# Mutational series of a nanobody against a Roseateles plasmid stabilization protein

Target, a plasmid stabilization protein from Roseateles: MKVCLHVEAQSDLLSIRKYIAARNQRRASSFVRELLDKIEGLAQMGDSFPVIARYARSGLRRRIHGNYQIIYRVFEEENTVDVLYVLHTSRDNVAFLAAWE

Starting nanobody binder, numbered sequentially: EVQLVESGGGLVQPGGSLRLSCAASGFTIHSYAMSWVRQAPGKGLEWIGRIQHHNIMVYNPSLKSLVTISRDNSKNTLYLQMNSLRAEDTATYYCAKDKDDDTFSKNWVDEIDYWGQGTTVTVSS

The predicted pose of the binder on its target:
Amino acid sequence: MKVCLHVEAQSDLLSIRKYIAARNQRRASSFVRELLDKIEGLAQMGDSFPVIARYARSGLRRRIHGNYQIIYRVFEEENTVDVLYVLHTSRDNVAFLAAWE
Amino acid sequence: EVQLVESGGGLVQPGGSLRLSCAASGFTIHSYAMSWVRQAPGKGLEWIGRIQHHNIMVYNPSLKSLVTISRDNSKNTLYLQMNSLRAEDTATYYCAKDKDDDTFSKNWVDEIDYWGQGTTVTVSS
């Protein structure tokens, strides 16, 4: 499968890098690279991670890495994995993800 | 010497499809982020999208439904598939090499270190 990163997820990754870099610039680069590796791995493992029950109609899944969750969806017709967001795991996502209900 | 040579441009009817190619030499295409950019006559540059080193794609949201970026690493070639073409898609299309393997900057023009010569697509009856 091909992995497509939505512009919101790109913005999320940039924000994560900036946030960590304020404390540790080397760790910011290494952590974002770890996230990219997990995102790329979805090309082979797209159905290996749990569907988010509240958003099951939309087919949203998440993959956890550290304190962050990669929110994605598989489009089998297009043979793509769409990465929609990368969010901190403590964040309340109900209002943020309301459009996906 | 880094070279990017676009081809496949030409005249196409509205609603038609076209695949552009960009033959790269002097570097390994899969090691860098690669972009497609276009410039309509009398307009500024419009970024179409990027394929990252890890085969992660990012598209301009206004064009995502109309285009597909791909590459063939064995041929060292980048592709742009365009569908349902309209007159406003008339432009010169450029292949571009980024400085780095993965790029997150919203200021995409600052990340490009090499440009192709461009290939012209005209969408007209």

All structures and changes in binding described here are computed, and none has been checked by experiment.

## 1. I56L and D101N

Binder I56, in CDR2, rests against target V3, L5 and I39, while D101, in CDR3, forms a salt bridge with target R33. Computed binding goes down sharply with I56L and D101N. No reliable complex emerges, so the altered shape and lost charge cannot be told apart as causes.

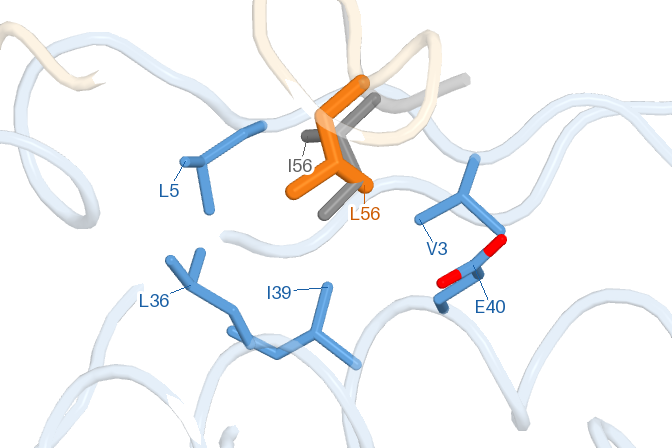
I56L, with the old side chain gray, the new one orange, and target V3, L5 and I39 blue. Only one of the repeated predictions is pictured each time, with dashes for its possible hydrogen bonds; the text follows the consensus of the predictions, so the two can differ.

## 2. M57E and F104L

Binder M57 touches target K2 and C4 and pairs its backbone with V3 and L5; binder F104 covers target Q10, L13, V32 and L36. The M57E/F104L variant comes out ahead in the prediction and becomes the parent sequence. E57 keeps the backbone pairing and gains a salt bridge to K2, while L104 settles on target L13 and L14. Either the charge pairing or leucine's fit against the helix may help.

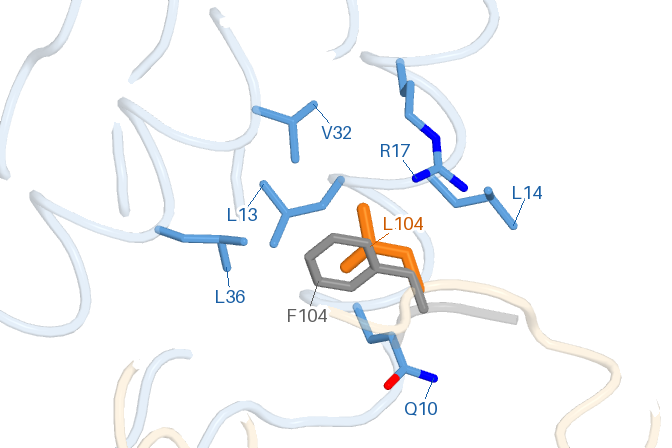
F104L beside target L13, L14 and V32.

## 3. E57T and L104F

E57T removes the charge facing target K2, and L104F replaces the leucine on target L13 and L14. The calculation disfavors this pair. T57 hydrogen-bonds to the backbone of target V3, and F104 extends to target R17, V32 and L36. The wider contact apparently does not offset the lost salt bridge, or the ring itself fits less well.

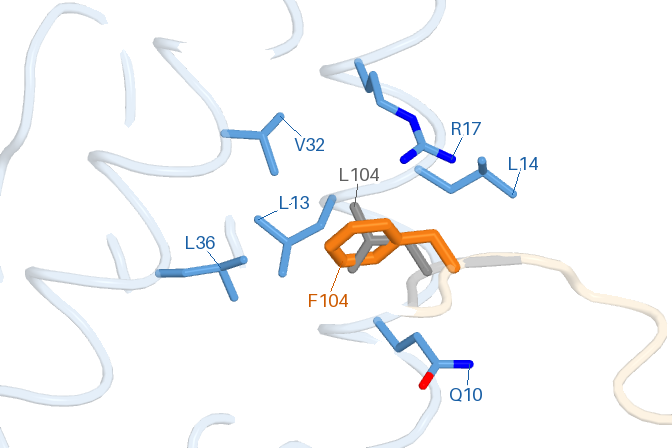
L104F beside target L13, R17 and L36.

## 4. I56T and L104S

Binder I56 lies against target L5, L36 and I39, and L104 against target L13 and L14. Together, I56T and L104S are predicted to be severely damaging. The binder's placement becomes uncertain, plausibly because small hydroxyl-bearing side chains cover these hydrophobic surfaces poorly.

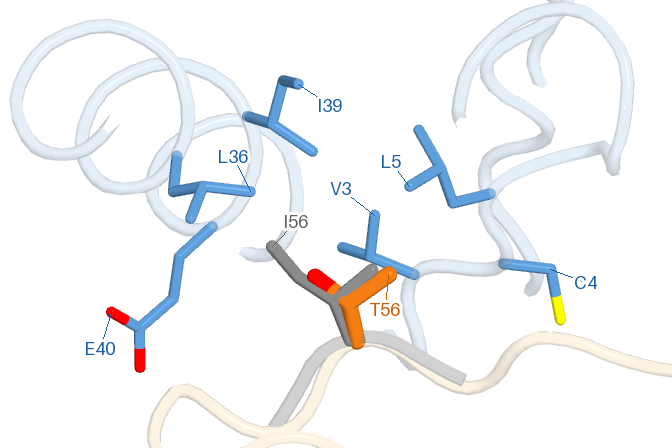
I56T overlaid on the parent's pose, near target L5, L36 and I39.

## 5. N55G and I56T

N55G removes a hydrogen bond to target E40, while I56T again alters the contact with target L5, L36 and I39. This variant falls far behind in the prediction. It has no dependable bound structure; a more flexible loop and a more polar position 56 could both contribute.

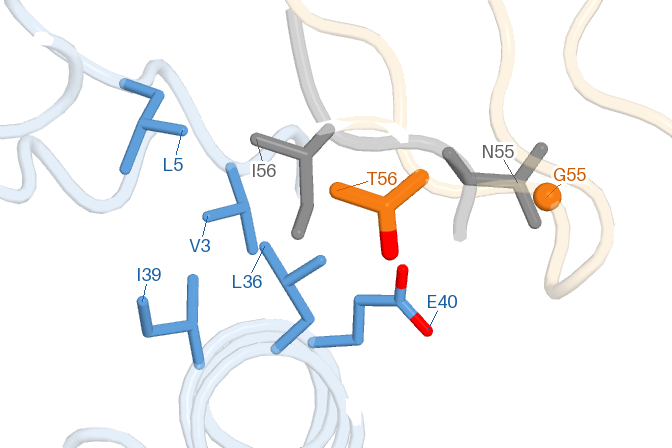
N55G and I56T near target L5, I39 and E40.

## 6. I56T and E57P

Here I56T accompanies E57P, which replaces a residue bonded to target K2 and the backbone of V3 and L5. Computed binding drops steeply, and no clear binding mode remains. Proline lacks the amide hydrogen needed for strand pairing, although I56T alone might explain the loss.

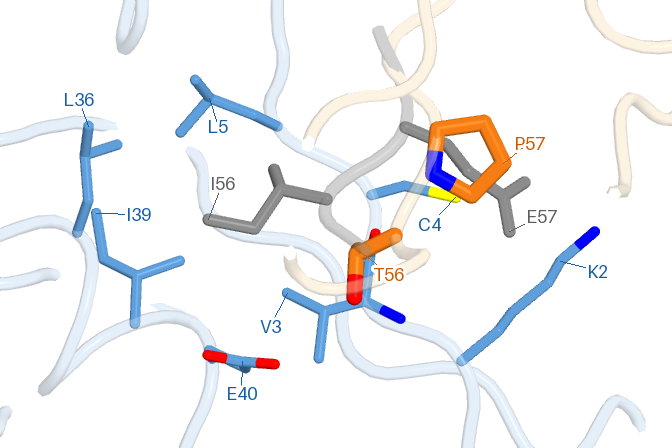
I56T and E57P overlaid on the parent's pose, near target K2, V3 and L5.

## 7. D101P and S105V

Binder D101 pairs with target R33, and S105 only grazes target Q10. D101P with S105V is predicted to be tolerated, with essentially no change, and the parent sequence is kept. P101 makes no lasting contact, binder H54 loses its hydrogen bond to target D37, and the V105 backbone bonds to Q10. The salt bridge seems dispensable, or its loss is compensated.

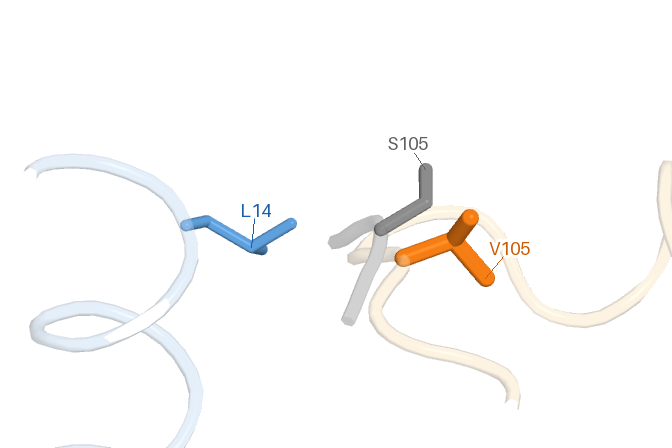
S105V near target L14.

## 8. R50N and V58F

R50N shortens a residue hydrogen-bonded to target Q10, and V58F enlarges one resting on target L5. The calculation strongly disfavors the combination and cannot place the binder reliably. Crowding by the ring and loss of the hydrogen bond are both possible causes.

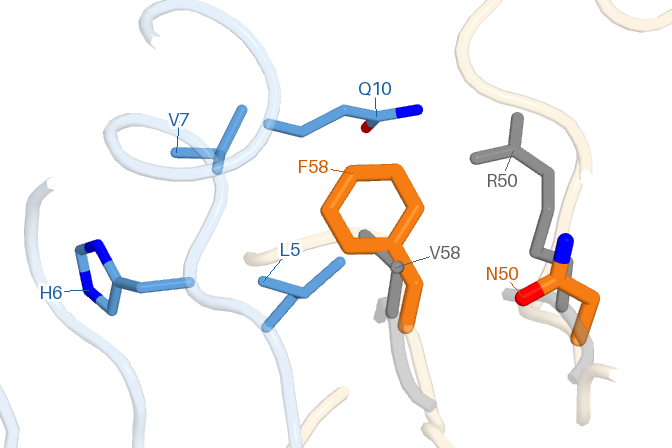
R50N and V58F near target L5, V7 and Q10.

## 9. H53Y and E57T

Binder H53 has no persistent target contact, whereas E57 pairs with target K2. With H53Y and E57T, computed binding goes up substantially, making this the parent sequence. Y53 lies against target R33 and L36 and hydrogen-bonds to D37. T57 retains the strand pairing and adds a bond to the backbone of target V3, while binder Q52 replaces R50 in bonding to target Q10. Tyrosine's reach to the helix probably matters, though it is not tested alone.

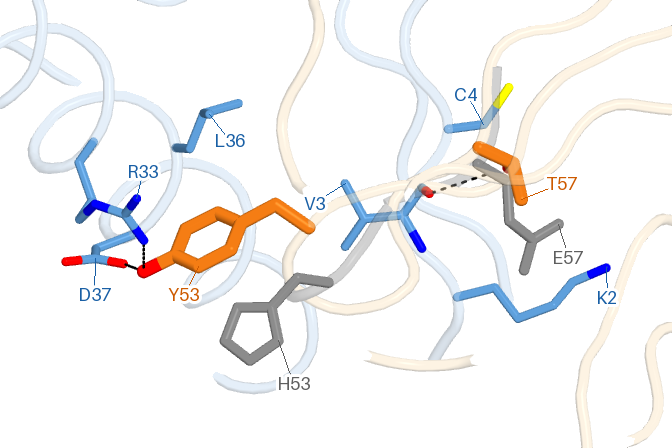
H53Y and E57T near target V3, R33, L36 and D37.

## 10. Y53F and S105F

Y53F removes the hydroxyl from the ring contacting target R33, L36 and D37, and S105F enlarges a residue skimming target L14. The variant comes out far behind in the prediction. F53 only brushes R33 and D37, and F105 makes little contact with L14. The hydroxyl may hold the ring in place, but S105F could carry its own cost.

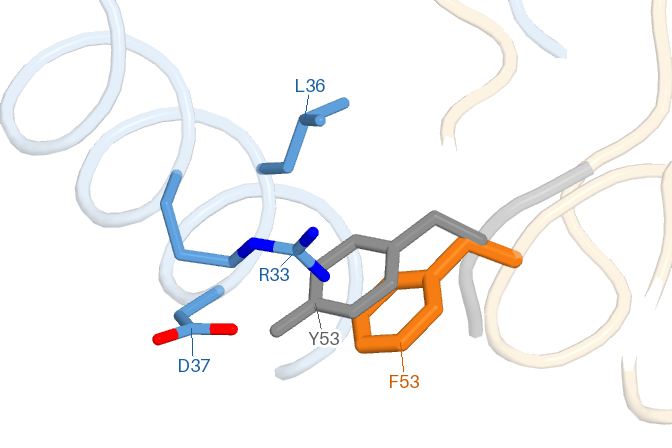
Y53F beside target R33, L36 and D37.

## 11. Y53D and T57Q

Y53D replaces the ring bonded to target D37, and T57Q the side chain bonded to the backbone of target V3. A large fall in computed binding follows. D53 has no stable partner, and Q57 keeps only the backbone pairing. Besides these losses, aspartate may be repelled by D37.

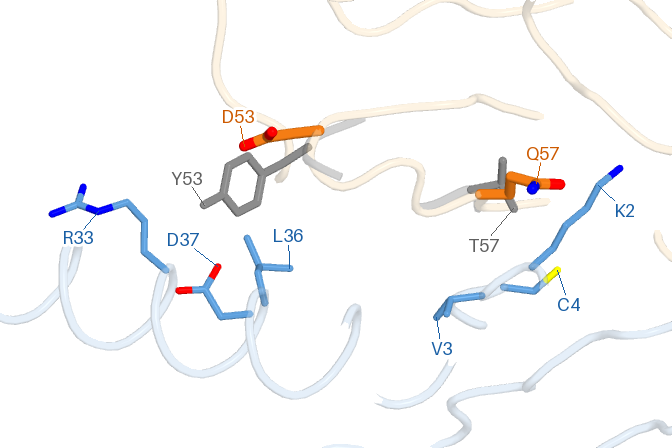
Y53D and T57Q near target V3, R33 and D37.

## 12. Q52S and I56H

Binder Q52 hydrogen-bonds to target Q10, and I56 sits among target V3, L5 and L36. Q52S with I56H is heavily disfavored by the calculation. The bound arrangement is unresolved; polar histidine probably suits this hydrophobic patch poorly, and serine may fall short of Q10.

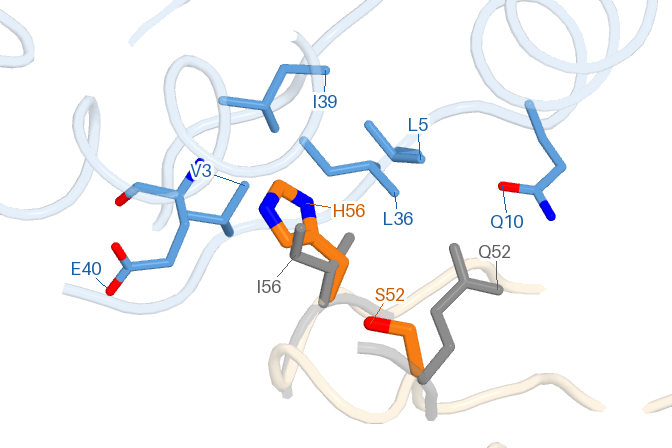
Q52S and I56H overlaid on the parent's pose, near target L5, Q10 and L36.

## 13. Y53K and L104Q

Y53K changes the residue on target R33, L36 and D37, and L104Q the one on target L13, L14 and R17. The pair is predicted to be highly damaging and yields no trustworthy complex. Lysine may be repelled by R33, and glutamine is likely a poor partner for leucines.

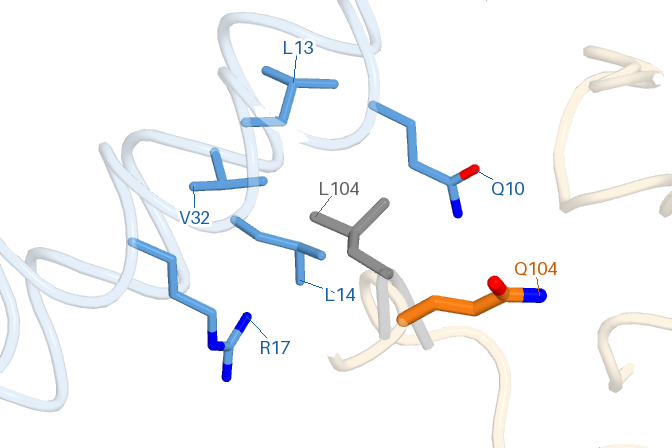
L104Q beside target L13, L14 and R17.

## 14. D102R and L104Y

Binder D102 forms a salt bridge with target R33, while L104 contacts target L13, L14 and R17. D102R and L104Y send computed binding far down. Y104 additionally reaches target V32 and L36, but R102 puts positive charge beside R33. Repulsion is a plausible cause, with tyrosine's share unknown.

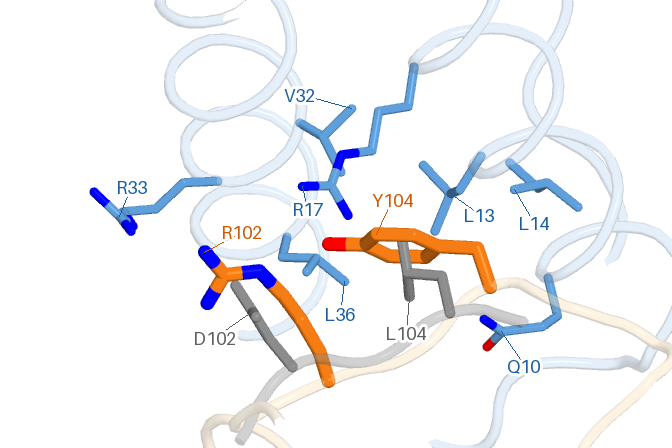
D102R and L104Y near target L13, V32 and R33.

## 15. H54N and L104P

H54N alters a residue that bonds to target D37 and leans on E40; L104P replaces the leucine on target L13, L14 and R17. The prediction puts this variant far behind, without a well-defined complex. Proline may distort CDR3, and asparagine may not reproduce histidine's contacts.

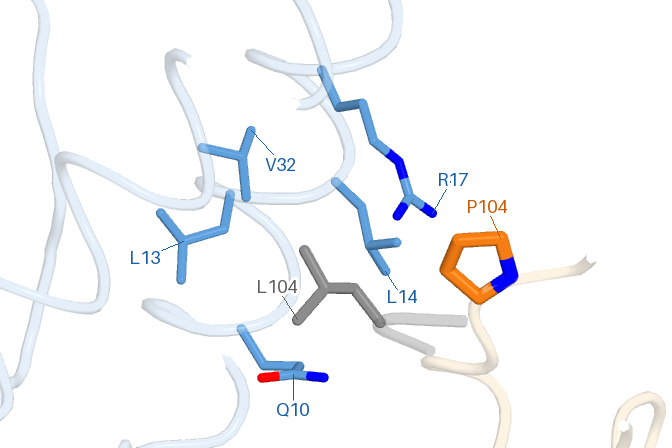
L104P overlaid on the parent's pose, near target L13, L14 and R17.

## 16. V58T and L104F

Binder V58 meets target L5, V7 and Q10, and L104 meets target L13, L14 and R17. V58T with L104F is strongly disfavored by the calculation. F104 spreads onto target Q10, V32 and L36, but T58 leaves L5 and binder Q52 loses its bond to Q10. Added polarity at 58 or crowding near Q10 could be responsible.

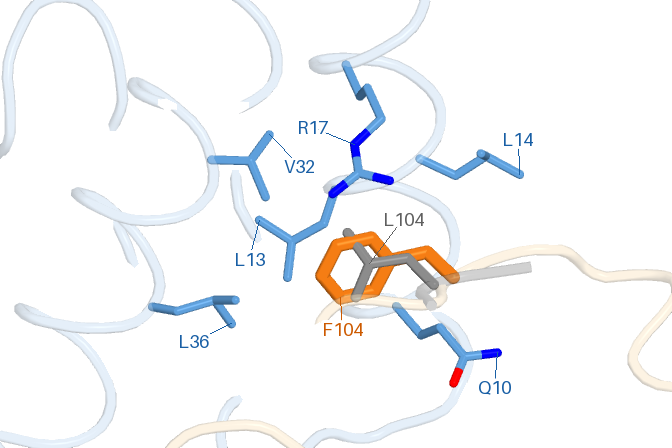
L104F beside target Q10, L13 and V32.

## 17. Q52F and Y53A

Q52F replaces the hydrogen-bond partner of target Q10, and Y53A removes the ring on target R33, L36 and D37. Computed binding goes up, and both mutations are kept. A53 has no sustained contact, but F52 rests on target L5 and L36. Binder H54 also gains target L36, and binder I56 gains target I39 and E40. This hydrophobic packing appears to outweigh the lost tyrosine contacts.

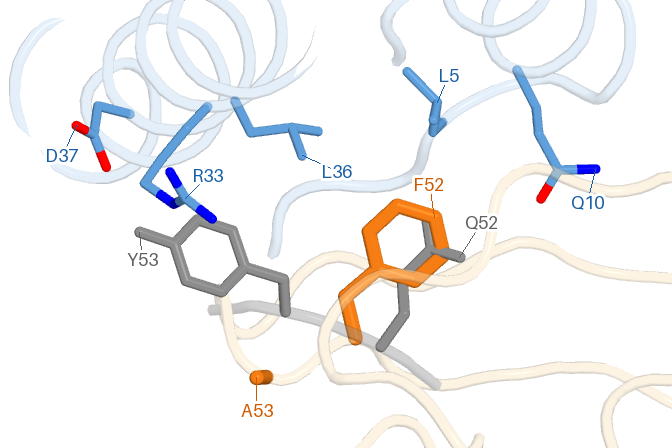
Q52F and Y53A near target L5, L36 and D37.

## Final design and target preferences

Variant 17 is the best overall and is predicted to bind far better than the start, from which it differs by Q52F, H53A, M57T and F104L.

Final sequence: EVQLVESGGGLVQPGGSLRLSCAASGFTIHSYAMSWVRQAPGKGLEWIGRIFAHNITVYNPSLKSLVTISRDNSKNTLYLQMNSLRAEDTATYYCAKDKDDDTLSKNWVDEIDYWGQGTTVTVSS

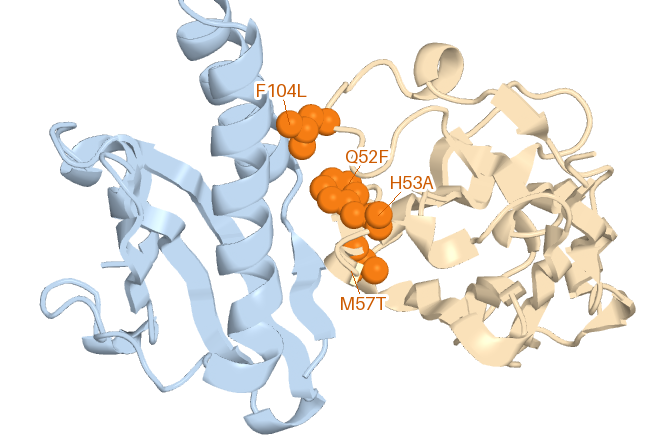
The final complex, with the target pale blue, the binder pale orange and side chains that differ from the start as orange spheres.

The predictions favor a CDR2 that pairs with the target strand at V3 and L5 and covers the hydrophobic surface between that strand and the L36 helix. Binder position 57 supplies the backbone bonds, with threonine or glutamate both compatible. Isoleucine at 56 and valine at 58 supply packing, and H54 bonds to target D37. An aromatic residue reaching target L36 is favored, either phenylalanine at 52 or tyrosine at 53. In CDR3, the favored designs place leucine at 104 against target L13 and L14; larger rings touch more without a predicted benefit.

Because mutations come in pairs, individual roles remain inferences. The calculations argue against replacing I56, even with leucine, against proline at 57 or 104, against polar residues at 58 or 104, against positive charge near target R33, and against removing Y53 without a substitute such as F52.